# Substitutions in a minibinder against a YCII-related domain-containing protein

The target is a YCII-related domain-containing protein from leotiomyceta.

Target sequence: MTRRNMATASPKKEWFCILPDKPNVLELRSKAKQGHYEGVGPLVAAGKLVAGGAMFESHPVEGEPALFKGSMIVYTGENVEEVRRIINNDTYAKSGVWDLEKAQIIPYVSAVREPMA

Starting binder sequence: MTAEEKAVAKIRELKADPSKNLLQKRRAFLGWLLMLPSDEAREEVIASRRAKETFERAFGYPWERFTRVLRGLMMM

Computed backbone of the complex, before any changes:
């Protein structure tokens, strides 16, 4: 029955992804950034990317270079294969910013999070 | 069109879209801002009083909170 199905529908599955950078990619990351945004924008709009940010060796300090470690991103997707395709299509994956051999895709349930925008 | 003018038009388009709730509309606008051609264009919109007033009137959500999220994404 439609009401019962709507009442029992699961929330979108979330996947906590740790996406380390390869060594020595700061310049490459800067060059790839616009393409990364162009891919991320539609994901944000569609609710397929629900949290994300950059990871660092230490918190950035004004006037000093940022020492990126990679990205942390929470995607939504029905299964790990869907999420892997999203990751593989990202400009940071294609250009070699991310070290995909070290990527972690972890089933995730958010407990405490402010809504995005 | 300037980035400011495009942003105002986009907010109005999203306000008029009956297929989205307010969270979905704000999410769509955030994604659209990421697809602008440069950080310079994004900064023009962030600094715009007109974009701020149009956004807050349309969505009832604080511009500073919204733009803080955008600036965080611009660090990615």
């Amino acid at each position: 029955m439609t009401r019962r199905n709507m009442a029992t529908a699961s929330p979108k599955k979330e996947w906590f992804c740790i996406l380390p950078d390869k060594p020595n990619v700061l310049e490459l990351r800067s060059k790839a950034k616009q393409g990364h945004y162009e891919g991320v924008g539609p994901l944000v709009a569609a609710g397929k990317l629900v949290a994300g940010g950059a990871m660092f060796e230490s918190h950035p300090v004004e006037g000093e270079p940022a020492l990126f470690k990679g990205s942390m991103i929470v995607y939504t997707g029905e299964n790990v294969e869907e999420v892997r395709r999203i990751i593989n299509n990202d400009t940071y994956a294609k250009s070699g910013v991310w070290d995909l051999e070290k990527a972690q895709i972890i089933p995730y349930v958010s407990a405490v999070r402010e809504p995005m925008a | 069109m300037t980035a400011e003018e495009k942003a105002v038009a986009k907010i109005r388009e999203l306000k008029a879209d009956p297929s989205k709730n307010l969270l979905q509309k704000r999410r769509a606008f955030l994604g659209w801002l990421l697809m602008l051609p440069s950080d310079e264009a994004r900064e023009e919109v962030i600094a715009s009083r007109r974009a701020k007033e149009t956004f807050e009137r349309a969505f009832g959500y604080p511009w500073e909170r919204f733009t803080r999220v955008l600036r965080g994404l611009m660090m990615m």

Every structure and binding outcome described here is a computational prediction, and none has been measured.

## Y61->M

Binder Y61, in a loop, rests against target A117. Methionine here is predicted to leave binding about the same, so the starting design remains the current lead. M61 lies against target M116, while binder L23 picks up A117, suggesting that contacts with the target's tail are easily traded.

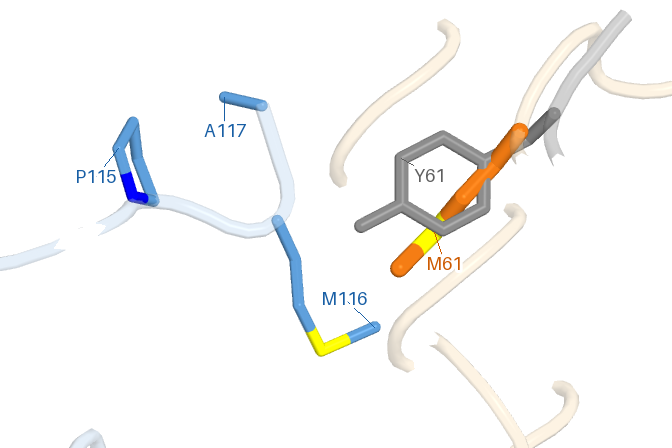
Y61->M near target P115, M116 and A117, with the old side chain gray, the new one orange and target residues blue. The close-ups each come from a single predicted structure, whose polar contacts are dashed; only those that persist from model to model count as bonds in the text.

## A28->E and G31->Y

In binder helix 2, A28 grazes target A45, and G31 lightly touches target G41, V44 and A45. The pair is predicted to weaken binding greatly and is dropped. The mutant cannot be placed reliably on the target. Tyrosine may be too large for the gap at position 31, though the glutamate could also contribute.

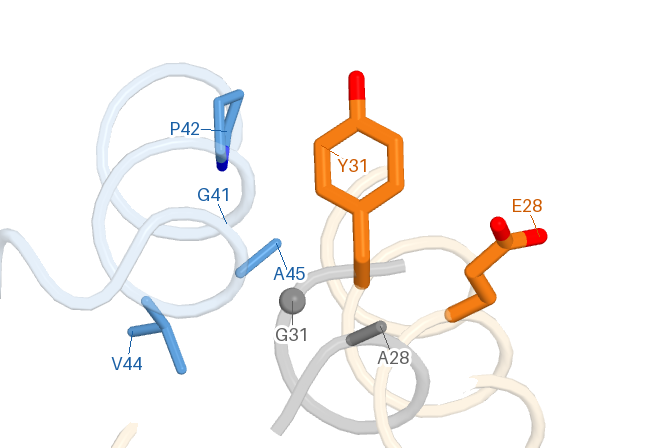
G31->Y and A28->E with target G41, P42, V44 and A45.

## P37->M

Binder loop residue P37 makes only glancing contact with target Q34. Predicted binding weakens with methionine, and proline stays. M37 touches Q34 just as lightly, and binder M76 gains target V40. These contacts do not explain the loss, but proline's rigidity may help shape the loop.

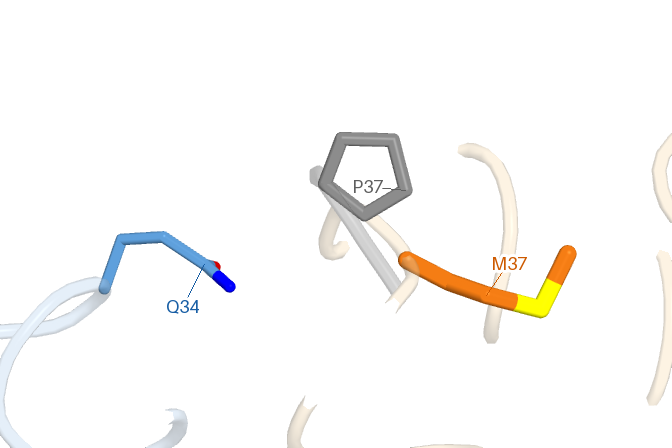
P37->M beside target Q34.

## L34->M

L34, in binder helix 2, sits against target Y37 and G41. The substitution is predicted to strengthen binding, and this mutant becomes the current lead. M34 keeps Y37 but gives up G41. Elsewhere, binder Y61 gains target M116 and binder F66 loses target A117. An unbranched side chain may settle more easily here, but the contacts offer no clear reason for the gain.

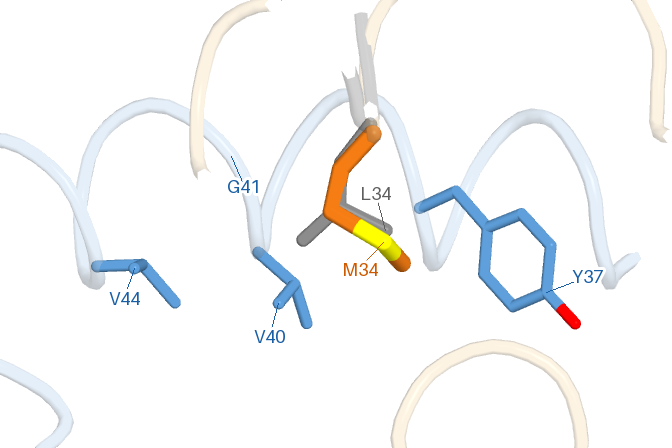
L34->M with target Y37, V40, G41 and V44.

## R65->E and M75->A

In binder helix 5, R65 forms a salt bridge with target E114, and M75 leans on target F56. Together the substitutions are predicted to weaken binding, so neither is kept. E65 finds no lasting partner, and A75 only brushes target Y37, A54 and F68. The lost hydrophobic contact, the lost charge pair or both could be responsible.

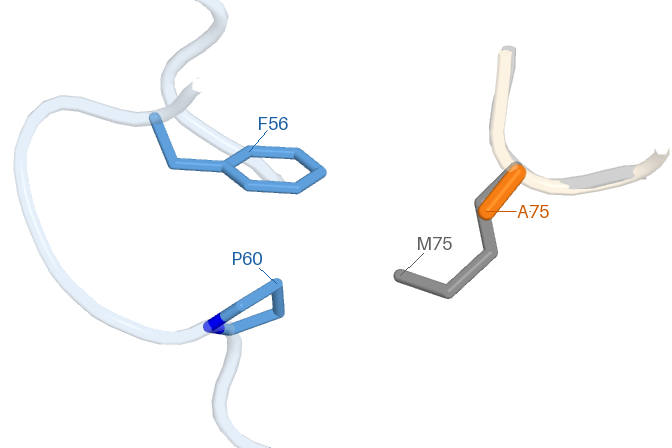
M75->A with target F56 and P60.

## G31->N and R65->K

Binder G31 lies just within reach of target G41, V44 and A45, while binder R65 pairs with target E114. A large weakening of binding is predicted, and the current lead stands. No dependable bound arrangement emerges. Since lysine preserves the positive charge, the added side chain at position 31 is the likelier cause.

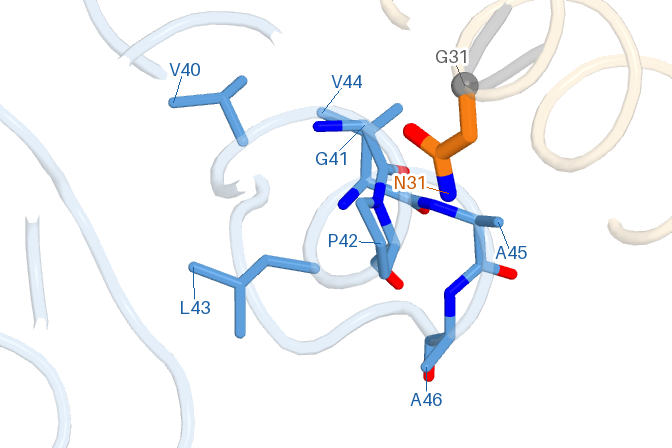
G31->N, overlaid on the earlier design's pose, with target V40 through A46.

## R42->Y and M76->N

R42, in binder helix 3, hydrogen bonds to target Q34 and lies against target Y37. The binder's last residue, M76, contacts target strand residues G53 and I73, and its backbone bonds to target R29 and Y92. This mutant is predicted to weaken binding sharply and is set aside.

Y42 loses the Q34 bond and only skims Y37. N76 keeps the backbone bonds and G53 and adds a hydrogen bond to target S71, but loses I73. A short polar group probably replaces methionine poorly there, although either substitution could account for the result.

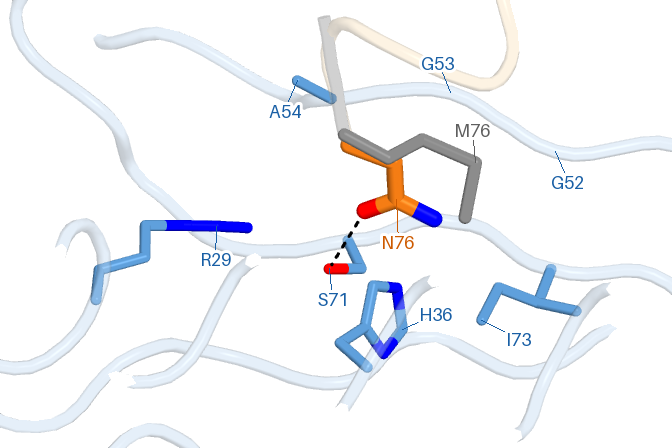
M76->N among target R29, H36, G53, S71 and I73.

## D39->I and M76->R

D39, in binder helix 3, makes a salt bridge with target K33, and binder M76 nestles against target G53 and I73. Predicted binding is far weaker, so the current lead is retained. I39 has no stable target contact, and R76 only grazes target K33 and A54. Removing a charge pair and putting a charge at a hydrophobic site are both plausible costs, and this mutant cannot separate them.

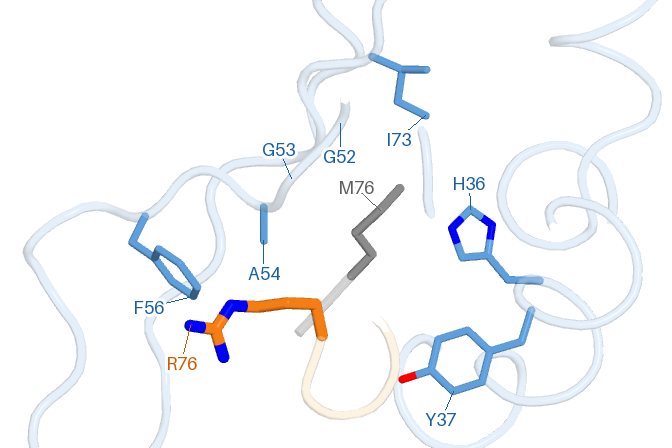
M76->R with target H36, Y37, G53, A54 and I73.

## A28->S and S38->L

Binder A28 in helix 2 and S38 in the following loop make marginal contact with target A45 and Q34, respectively. The combination is predicted to strengthen binding, and both substitutions join M34 in the current lead.

The new side chains touch the same partners just as lightly, and the changes appear mostly at the binder's C-terminus. M74 now lies against target Y37, the M75 backbone bonds to target R29, and M76 gains target V40 while losing its backbone bond to target Y92. Binder Y61 also leaves target M116. A subtle reseating of the binder may underlie the gain, which cannot be assigned to either substitution alone.

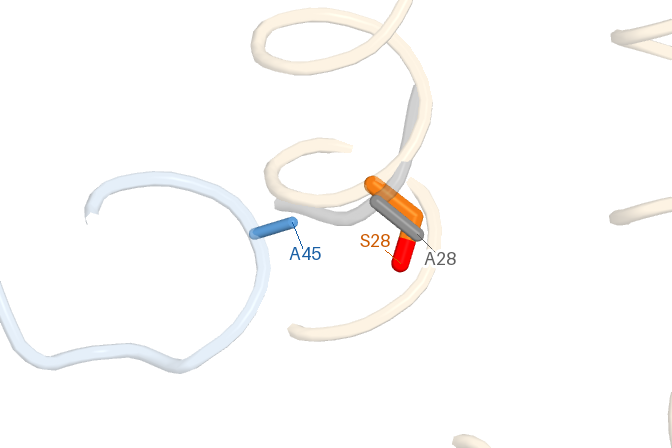
A28->S beside target A45.

## M35->F

M35, at the end of binder helix 2, rests on target P42. Phenylalanine is predicted to weaken binding greatly and is not adopted. F35 keeps P42 and adds target E38, but binder R27 loses target G47, binder M74 loses its packing with target Y37, and binder M75 loses its bond to target R29. The rigid ring may win local contact by displacing the rest of the interface.

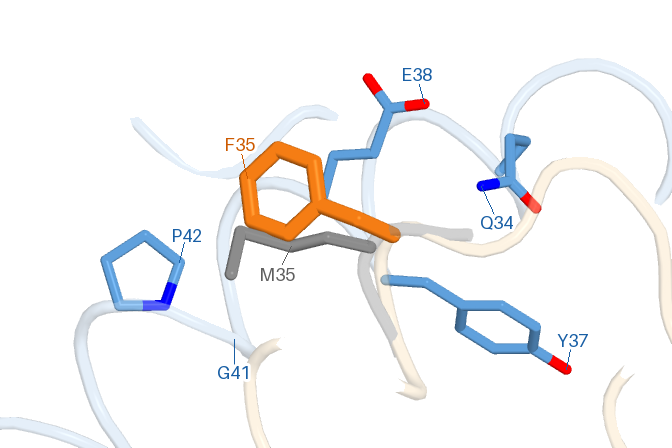
M35->F with target Q34, Y37, E38, G41 and P42.

## R68->K and M76->R

R68, in binder helix 5, has no consistent target partner. Binder M76 now fits against target V40, G52, G53 and I73, with backbone bonds to target R29 and S71. The prediction is for much weaker binding, and the mutant is discarded.

K68 stays unengaged. R76 shifts to target A54, with backbone bonds to target Y37 and Y92, and the salt bridge from binder D39 to target K33 breaks. Both mutants carrying R76 fare badly, which points to a need for a hydrophobic side chain here, though neither tests it alone.

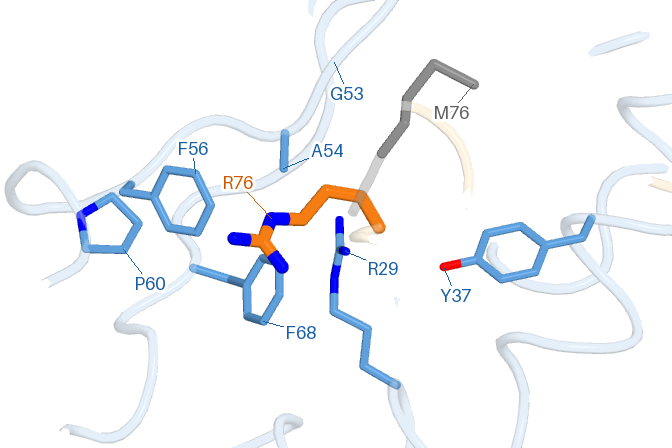
M76->R with target R29, Y37, G53, A54 and F56.

## R27->K

R27, in binder helix 2, lies along target A45 and G47. Lysine is predicted to weaken binding severely, so arginine stays. K27 abandons both partners for target M116. As the charge is unchanged, arginine's longer reach and flat guanidinium group are probably what suit this surface.

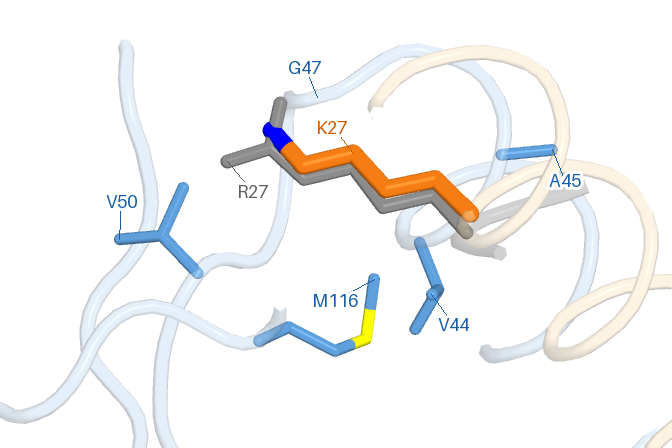
R27->K with target V44, A45, G47, V50 and M116.

## D39->Q

Binder D39 pairs its negative charge with target K33. With glutamine, predicted binding weakens greatly, and the current lead is unchanged. Q39 loses the salt bridge and merely brushes target Y37. The hydrogen bonds from binder R42 to target Q34 and from binder M75 to target R29 also vanish. The charge pair likely steadies a wider network, consistent with the earlier mutant carrying I39.

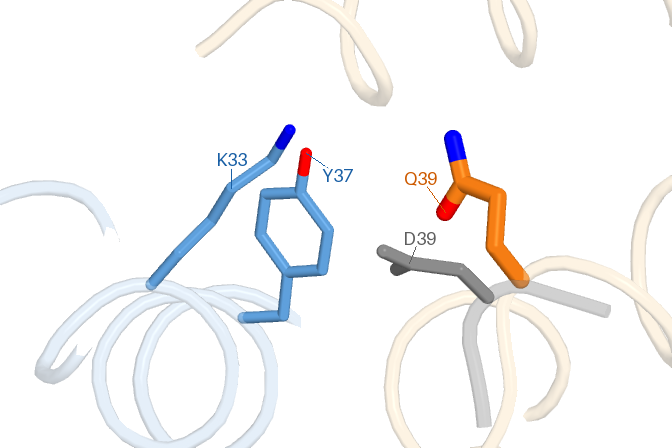
D39->Q with target K33 and Y37.

## R65->Q

In the current lead, binder R65 no longer holds a persistent contact with the target. Glutamine makes essentially no difference to predicted binding and is not carried forward. Q65 lightly touches target E114, and other contacts are undisturbed. A positive charge here appears dispensable in this background.

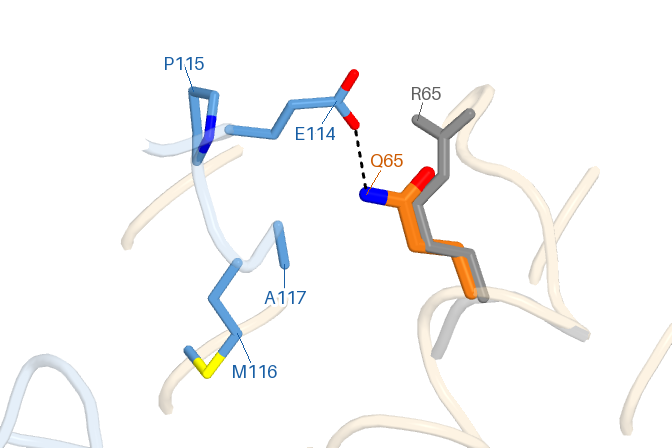
R65->Q near target E114, P115, M116 and A117.

## G31->T

Binder G31 faces a target helix, just touching its G41 and V44. Threonine is predicted to weaken binding by a wide margin, and glycine is kept. T31 hydrogen bonds to the backbone of target G41 and presses against target G41, P42 and A45. Meanwhile, binder R27 loses target G47 and binder L30 loses target V44. Even a modest side chain seems to wedge the helices apart, which also fits the mutants carrying Y31 and N31.

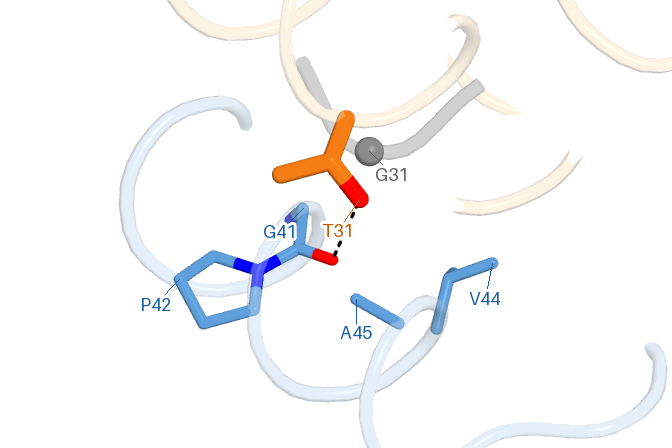
G31->T with target G41, P42, V44 and A45.

## M34->L and R65->E

Binder M34 contacts target Y37, while binder R65 has no regular partner. Binding is predicted to stay about level, so the current lead holds. L34 touches target Y37 and G41, E65 remains unengaged, and binder R27 trades target G47 for V44. Methionine's earlier advantage may depend on the background, or the two substitutions may offset each other.

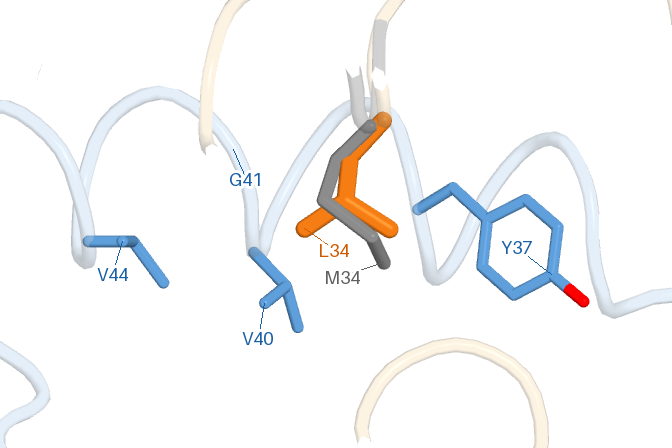
M34->L with target Y37, V40, G41 and V44.

## The final design and what the target wants

The best design carries L34->M, A28->S and S38->L. It is predicted to bind more strongly than the starting design, and its interface is modelled with confidence.

Final binder sequence: MTAEEKAVAKIRELKADPSKNLLQKRRSFLGWLMMLPLDEAREEVIASRRAKETFERAFGYPWERFTRVLRGLMMM

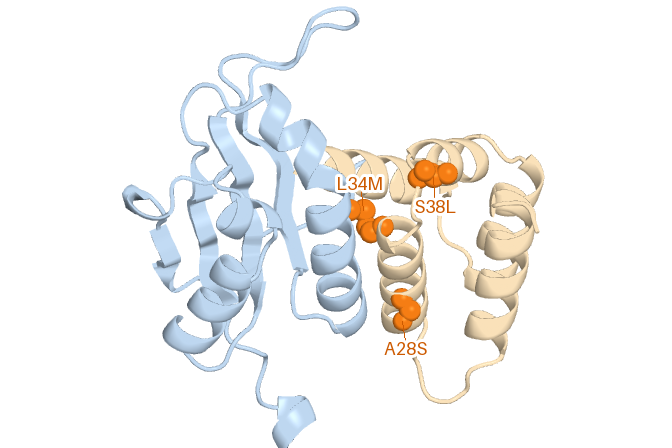
The whole final complex, with the target pale blue, the binder pale orange and side chains that differ from the start as orange spheres.

The predictions favor a close fit of binder helix 2 against the target stretch from Y37 to G47. On the binder, that means arginine at 27, leucine at 30 against target V44, glycine at 31, methionine or possibly leucine at 34, and flexible methionine at 35. Just beyond, they favor proline at 37 and a polar network in which binder D39 pairs with target K33, while binder R42 and the L36 backbone bond to target Q34.

At the binder's C-terminus, the favored arrangement has M74 against target Y37, backbone bonds from M75 and M76 to target R29, and hydrophobic M76 against target V40, G52, G53 and I73. Binder S28 and L38 are supported only as a pair, while positions 61 and 65 look tolerant.

The predictions argue against any of the tested side chains at binder position 31, lysine at 27, phenylalanine at 35, loss of the negative charge at 39 and, less directly, polar or charged residues at 76. Added local contact is not favored when it comes at the cost of these anchoring interactions.